Student: A phenylalanine on one of the target's helices catches my eye, a large ring within the binding site. The target is PqqD, a pyrroloquinoline quinone biosynthesis protein from Rathayibacter, or possibly one domain of it.

Target: MEYGASGLLTASSRAWRKAASIAVIEETSKVTLLELDHEESRPLVLTGSALAVWNEIDGVSSQEDIARHLAGAFNRGRAAILEDVSAFLVQLADAHIIVSAAEASVDAARRAS

Starting minibinder, 63 residues: LEELRREFRYSLEQLEKSLGLEPVPSKNSPFFEGVYGAKRPLTSSEREIKRKVKSLHDQIQAA

Folding the sequences together gives this model.
């Protein structure tokens, strides 16, 4: 299948989704995460700013969308927040906590609308 | 199913307590905080607990 518009769906414009292989315990002010398919994976607990980013990961929001939402909440420059959010999302992806939603998120975004 | 969920939480909590999660610095920004993680790899016994968490997770998902 070809792209509907050439080159628009590069990795940098794609959304992220939470991996299906994570154990999650949600509490009022924190989330506890453990990725279950990789032997080297270790538990993480997210609070504060990190929890805010985690709650924005929905399989359809891009890192730019997430940064825009958080910039409003924290009254800070969108570019600076985007840099921080992007680095955090890479960290989660490296830990196998999130995955690119390229195959699923394009279709999921259509269904969610 | 409630018994499975209780055992799941207990097992995950055991793992967390054994590792002793600590703040992880943000790669690029001191503004961005709130990540706590393990500073070392899991021991063999901690890997066994993790496998139990995975088994319980899979059973809960199938329910």
């Amino acid at each position: 299948m070809e792209y509907g518009a050439s080159g628009l769906l590069t990795a940098s414009s794609r959304a992220w989704r939470k991996a299906a292989s994570i154990a999650v315990i949600e509490e009022t002010s924190k989330v506890t995460l453990l990725e279950l398919d990789h032997e080297e994976s270790r538990p993480l607990v997210l609070t504060g700013s990190a929890l805010a980013v985690w709650n924005e990961i929905d399989g359809v929001s891009s890192q730019e969308d997430i940064a825009r939402h958080l910039a409003g909440a924290f009254n800070r420059g969108r570019a600076a927040i985007l840099e921080d959010v992007s680095a955090f999302l890479v960290q989660l992806a490296d830990a196998h906590i999130i995955v690119s939603a390229a195959e699923a998120s394009v279709d999921a975004a259509r269904r969610a609308s | 199913l409630e018994e499975l969920r209780r055992e799941f939480r207990y097992s995950l909590e055991q793992l967390e307590k054994s590792l002793g999660l600590e703040p992880v610095p943000s790669k690029n920004s001191p503004f961005f905080e709130g990540v706590y993680g393990a500073k070392r790899p899991l021991t063999s016994s901690e890997r066994e607990i993790k496998r139990k968490v995975k088994s319980l997770h899979d059973q809960i998902q199938a329910a």

Tutor: That is the target's Phe88. The binder meets the site with two helices and the long loop between them. All structures and outcomes here are computed, and none has experimental support.

Student: Each variant is compared with the parent, the best design so far, and swaps are always in the binder. Take glutamine in place of Arg9, valine in place of Leu15 and phenylalanine in place of Val35. On the target, Arg9 touches Ile25 and pairs with Glu27, Leu15 touches Pro43, and Val35 meets Leu44, Leu46 and Phe88. Is this a predicted gain-of-binding variant?

Tutor: No, it is predicted to lose binding. Phe35 reaches further, to the target's Gln91 and Leu92, but the Glu27 salt bridge goes. Lost charge pairing or crowding could be responsible.

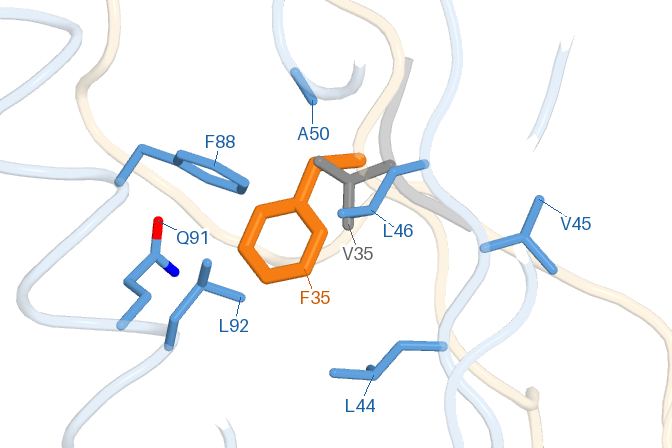
Phenylalanine in place of Val35 near the target's Leu44, Leu46 and Phe88, with the old side chain gray, the new one orange and target residues blue. The close-ups each come from a single predicted structure, whose polar contacts are dashed; the text counts only contacts that most of the models share.

Student: Say we engineer glycine in place of Ser29, a loop residue hydrogen-bonded to the target's Asp84. Predicted gain, loss or no real change?

Tutor: No real change. Glycine makes no lasting contact, so that bond seems dispensable.

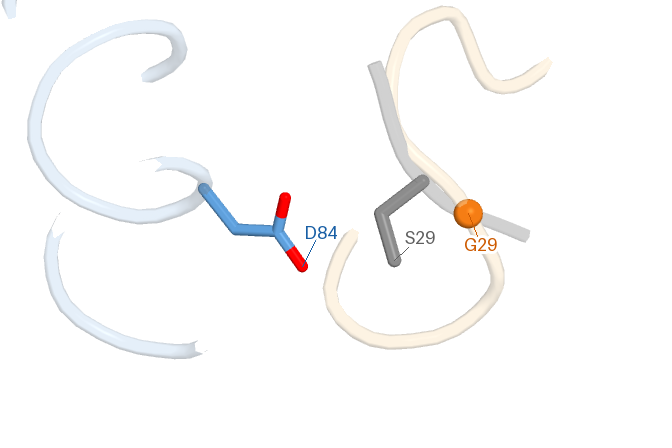
Glycine in place of Ser29, beside the target's Asp84.

Student: Arg47, in the second helix, forms a salt bridge with the target's Glu39. Is the target predicted to be bound less tightly with lysine there?

Tutor: No, about equally tightly. Lysine keeps the positive charge and the bridge, which is probably enough.

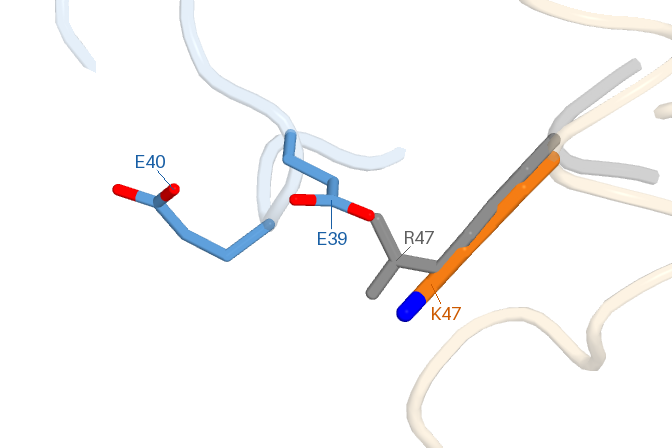
Lysine in place of Arg47, near the target's Glu39 and Glu40.

Student: The loop's Phe32 rests against the target's Ser49, Ala50, Val53, Asp84 and Phe88. Does tryptophan there count as a predicted gain?

Tutor: No, it is neutral. The larger ring lies against the target's Phe88 and Gln91 and gives up the other partners, suggesting that phenylalanine's exact fit is not essential.

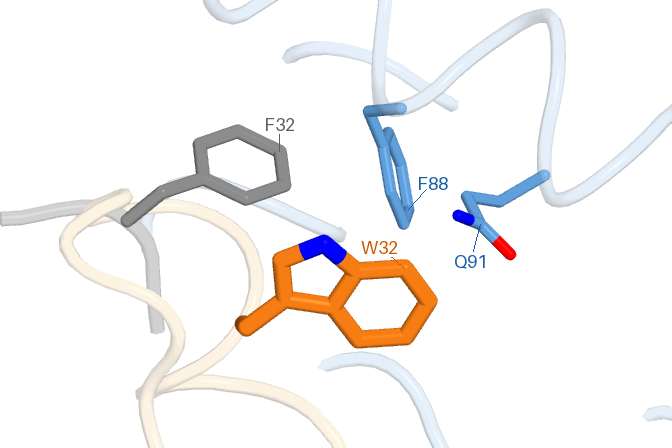
Tryptophan in place of Phe32, with the target's Phe88 and Gln91.

Student: Suppose we combine isoleucine in place of Leu21, lysine in place of Arg40 and phenylalanine in place of Lys50. On the target, Leu21 touches Pro43 and Val45, and Arg40's backbone bonds to Arg42. Lys50, in the second helix, lies on Leu34 and hydrogen-bonds to the backbone of Glu35, His38 and Ser41. Gain, loss or neither?

Tutor: A large predicted loss. Ile21 keeps only Val45, Lys40 hardly reaches Arg42, and Phe50 keeps only Leu34. A plain ring cannot donate hydrogen bonds, which may matter, though the swaps are not separated.

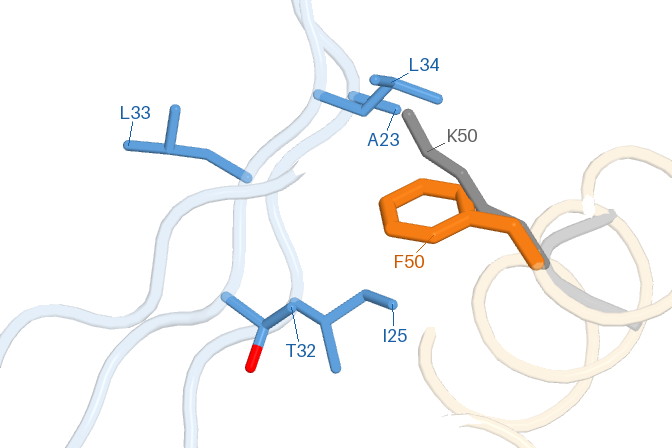
Phenylalanine in place of Lys50, with the target's Ile25, Thr32 and Leu34.

Student: Now threonine in place of Phe8, glutamine in place of Lys39 and arginine in place of Lys50. Phe8 covers the target's Ala23 and Ile25, Lys39 grazes its Arg42, and Lys50 has those backbone bonds. Is weaker binding expected?

Tutor: No, about the same. Thr8 and Gln39 make only glancing contact, while Arg50 bonds to the target's backbone at Glu35 and His38. Arginine can apparently stand in as a donor.

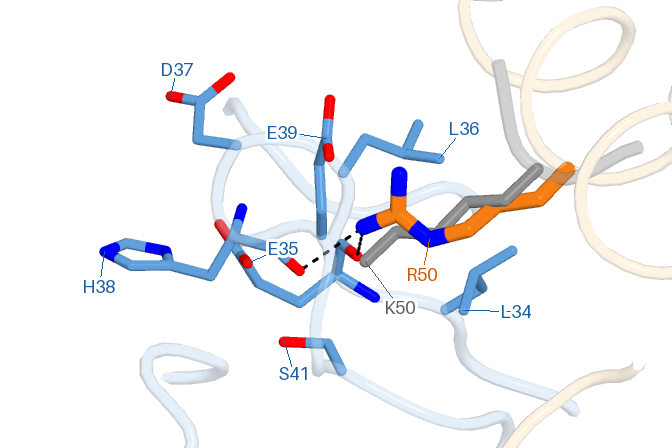
Arginine in place of Lys50, near the target's Glu35, His38 and Ser41.

Student: Would proline in place of Phe32, whose ring sits between the target's Ala50 and Phe88, be a gain-of-binding swap?

Tutor: Yes, it is predicted to gain binding, and this becomes the parent. Proline retains the target's Ser49, Ala50 and Phe88, and the binder's Phe31 now reaches the target's Val53. Proline may stiffen the loop while leaving its neighbour room.

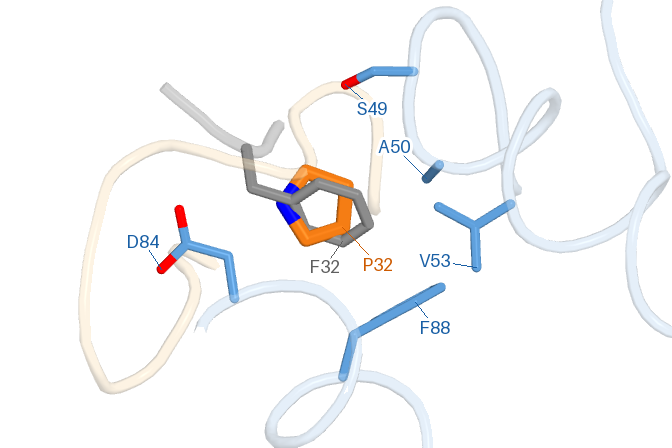
Proline in place of Phe32, among the target's Ser49, Ala50 and Phe88.

Student: Say we add proline in place of Arg9, glutamine in place of Phe31 and valine in place of Arg40. Arg9 and Arg40 still hold the target's Glu27 and Arg42, and Phe31 sits in a target pocket including Val53, Phe74 and Ile81. Which way does the prediction go?

Tutor: To a large loss, with no reliable placement of the binder. Proline can disrupt the first helix, and glutamine is polar for such a greasy pocket. Either could contribute.

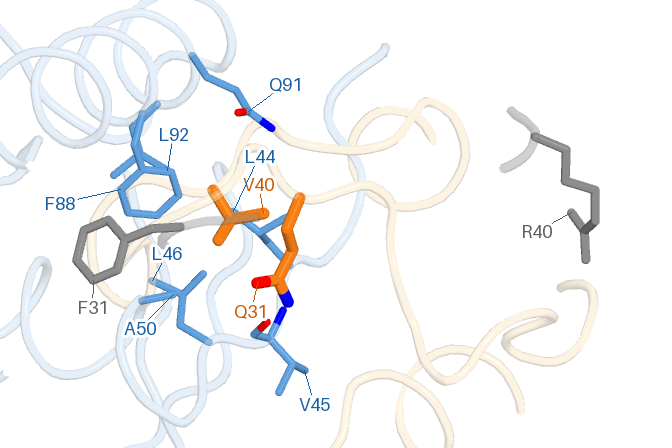
Glutamine in place of Phe31 and valine in place of Arg40, with the target's Leu44, Leu46 and Phe88.

Student: Should tyrosine in place of Lys50, the donor to the target's backbone around His38, loosen the grip?

Tutor: No, predicted binding is about equal. Tyrosine lies against the target's Leu34, Leu36 and Glu39 and bonds to the backbone of Glu35, Leu36 and His38. Its hydroxyl suggests that hydrogen bonding matters here more than charge.

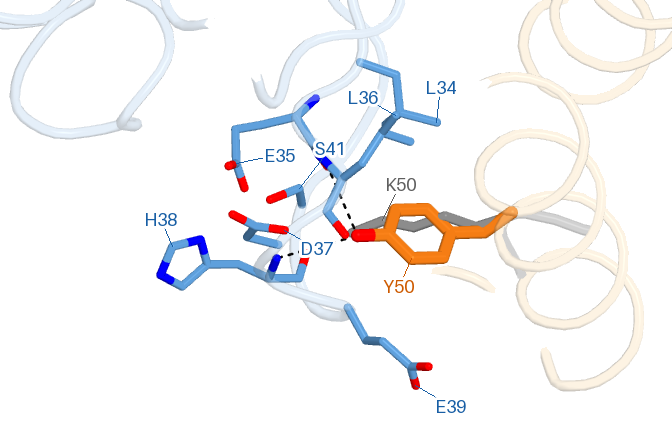
Tyrosine in place of Lys50, near the target's Glu35, Leu36 and His38.

Student: Glu16, in the first helix, only brushes the target's Lys30, Thr32 and Val45. Is methionine there a predicted gain?

Tutor: No, it is neutral. Methionine settles on the target's Thr32 and Pro43, but the binder's Leu21 leaves Pro43, so the effects may cancel.

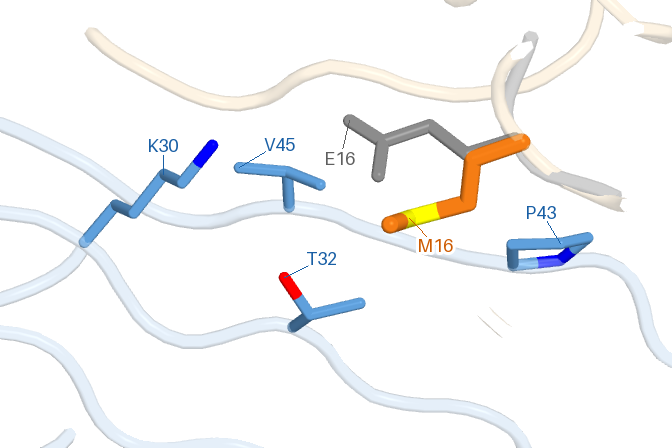
Methionine in place of Glu16, with the target's Thr32 and Pro43.

Student: Consider alanine in place of Leu12, valine in place of Glu33 and glycine in place of Lys39. On the target, Leu12 packs against Ile25, Thr32 and Leu34, Glu33's backbone bonds to Ser49 and Ala50, and Lys39 skims Arg42. Gain, loss or no change?

Tutor: A large predicted loss, leaving no trustworthy model of the complex. Alanine may leave a gap under the first helix, and the other swaps may alter the loop's shape.

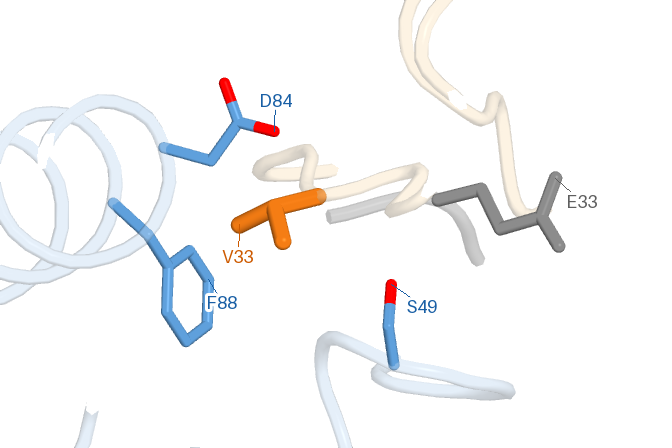
Valine in place of Glu33, with the target's Ser49, Asp84 and Phe88.

Student: What about tyrosine in place of Val24, arginine in place of Pro32 and glutamine in place of Ala38? On the target, Val24 grazes Gln91, Pro32 meets Ser49, Ala50 and Phe88, and Ala38 touches Arg42 and bonds to it through its backbone. Less tight?

Tutor: Yes, far less in the prediction. Tyr24 still only grazes, Gln38 loses the bond, and Arg32 finds no stable partner. The binder's Glu33 also loses its backbone bonds, so the loop may be unseated, though no single swap can be blamed.

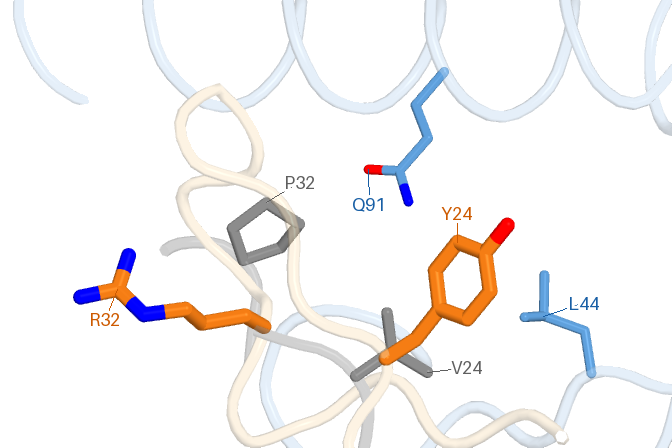
Arginine in place of Pro32 and tyrosine in place of Val24, with the target's Leu44 and Gln91.

Student: Does methionine in place of Phe31, in the target's pocket by Val53, Phe74 and Ile81, qualify as a gain?

Tutor: No, it is predicted to lose binding. It keeps Phe74 and Ile81 but loses the target's Val53 and Arg76. A flexible chain probably fills the pocket less well than a ring.

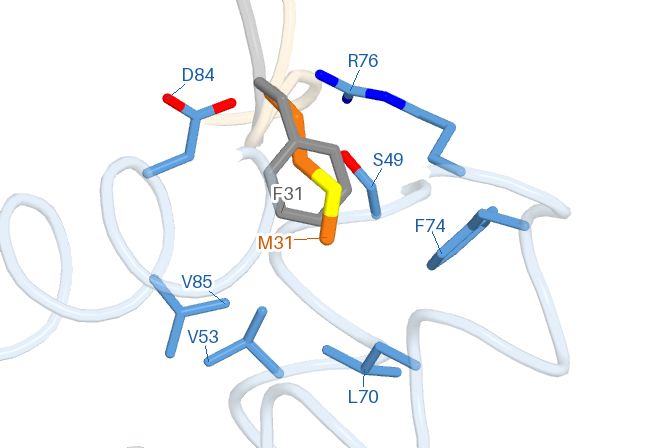
Methionine in place of Phe31, among the target's Val53, Phe74 and Arg76.

Student: Say we engineer alanine in place of Glu16, glutamate in place of Asn28 and methionine in place of Leu42. Glu16 has only glancing contacts, Asn28 nothing steady, and Leu42 leans on the target's Arg42. What is the forecast?

Tutor: A predicted gain, and this is the new parent. Ala16 touches the target's Pro43, Met42 stays on Arg42, and Glu28 remains free. The binder's Tyr36 also picks up the target's Val45. These small shifts do not clearly explain the gain.

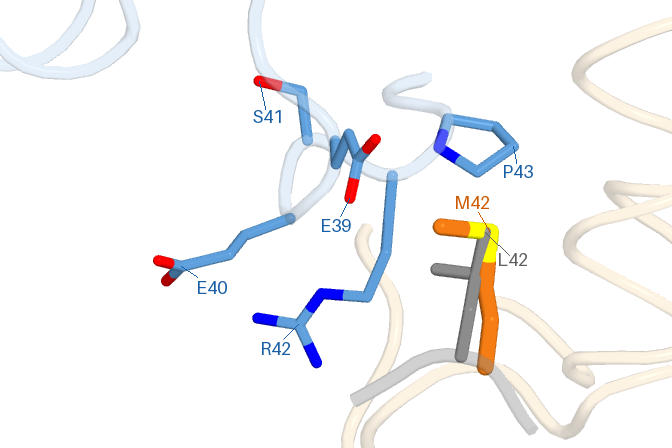
Methionine in place of Leu42, beside the target's Arg42 and Pro43.

Student: Lys50 still lies on the target's Leu34 and bonds to the nearby backbone. Will isoleucine there weaken predicted binding?

Tutor: Yes, greatly. Like phenylalanine, it keeps Leu34 and forms none of those bonds. Since lysine, arginine and tyrosine all make such bonds, a long hydrogen-bond donor looks like the requirement.

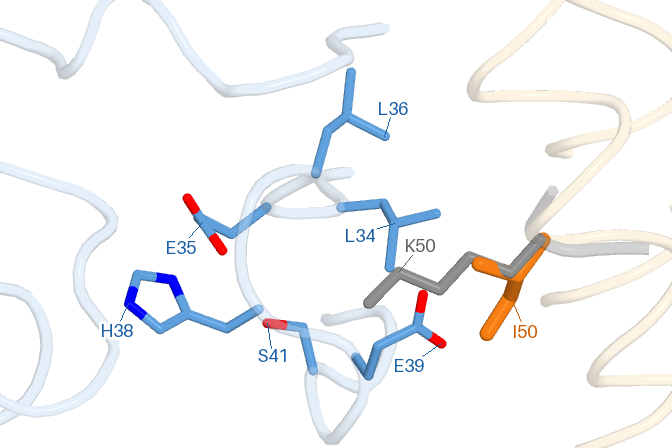
Isoleucine in place of Lys50, near the target's Leu34, Glu35 and His38.

Student: Besides its backbone bonds, Glu33 now uses its side chain to bond to the backbone of the target's Ser49. Is arginine in its place a gain-of-binding swap?

Tutor: No, it is predicted to lose much binding. The backbone bonds survive, but the side-chain bond goes. Ser49 lies near the start of a helix, where exposed amide groups probably suit a carboxylate better than a positive charge.

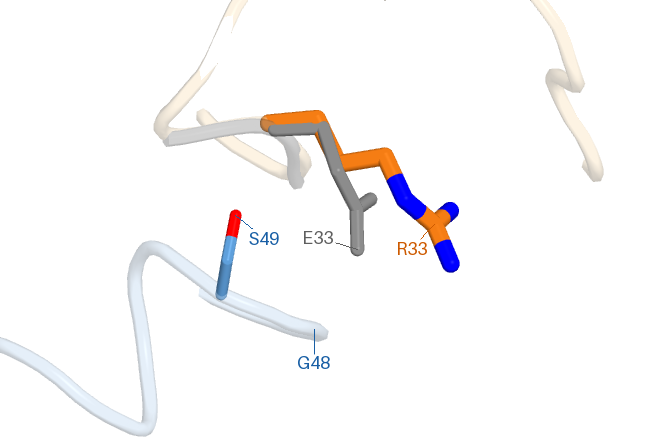
Arginine in place of Glu33, with the target's Gly48 and Ser49.

Student: Suppose asparagine goes in place of both Phe31 and Pro32, and leucine in place of the binder's Val53. Phe31 fills its pocket, Pro32 meets the target's Phe88, and Val53 touches the target's Leu34. Gain, loss or neither?

Tutor: A large predicted loss, and the binder shifts position. Leu53 keeps Leu34, but neither asparagine holds a contact. Small polar groups likely suit this nonpolar patch poorly.

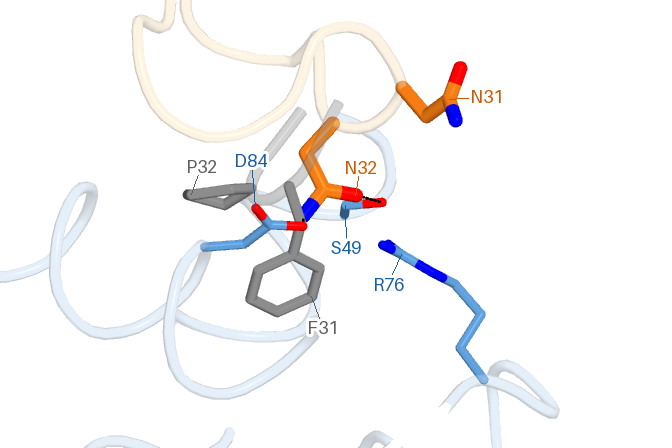
Asparagine in place of Phe31 and Pro32, with the target's Ser49, Arg76 and Asp84.

Student: Take valine in place of Leu15, alanine in place of Phe31 and glutamine in place of Arg40, which contact the target's Pro43, Phe74 pocket and Arg42 respectively. Will the target be held less tightly?

Tutor: Yes, far less by prediction, and no dependable pose emerges. An emptied pocket is a plausible cause, although the other swaps may contribute.

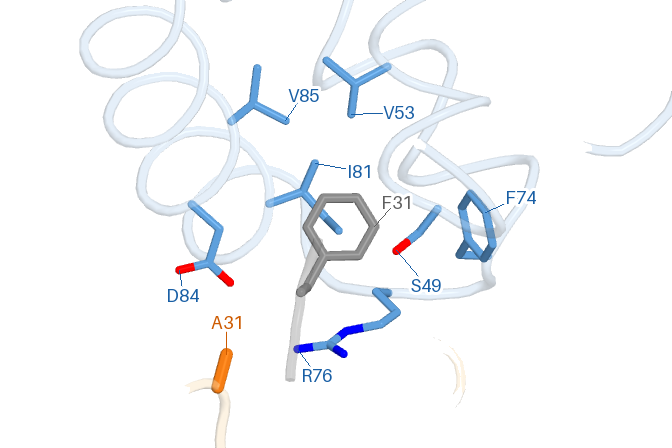
Alanine in place of Phe31, with the target's Val53, Phe74 and Ile81.

Student: Which design comes out best?

Tutor: The one carrying Ala16, Glu28, Pro32 and Met42. Its modelled interface is confident, and it is predicted to bind far better than the start.

Final design: LEELRREFRYSLEQLAKSLGLEPVPSKESPFPEGVYGAKRPMTSSEREIKRKVKSLHDQIQAA

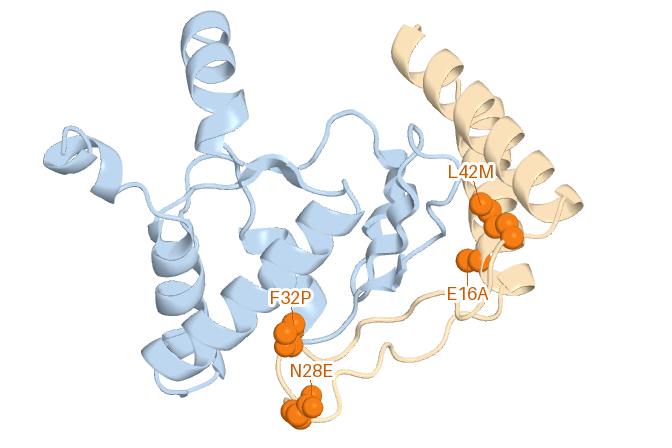
The final complex, with the target pale blue, the binder pale orange and side chains that differ from the start as orange spheres.

Student: So what does this target want?

Tutor: The predictions favor a loop with phenylalanine at 31, filling the target's pocket of Val53, Leu70, Phe74, Ile81 and Val85, then proline at 32 against the target's Phe88 and glutamate at 33 by its Ser49. The binder's Gly34 and Tyr36 pair through their backbones with the target's Thr47 and Val45, while Val35 packs against Leu44 and Leu46.

In the helices, they favor a long donor at binder position 50, whether lysine, arginine or tyrosine, for the target's backbone around Glu35 and His38. Leu12 and the Arg9 salt bridge seem worth keeping, though neither is changed alone. Binder positions 16, 29 and 47 allow some freedom.

They argue against a purely nonpolar side chain at 50, arginine at 33 and giving up the ring at 31, and, less certainly, against polar residues at 32.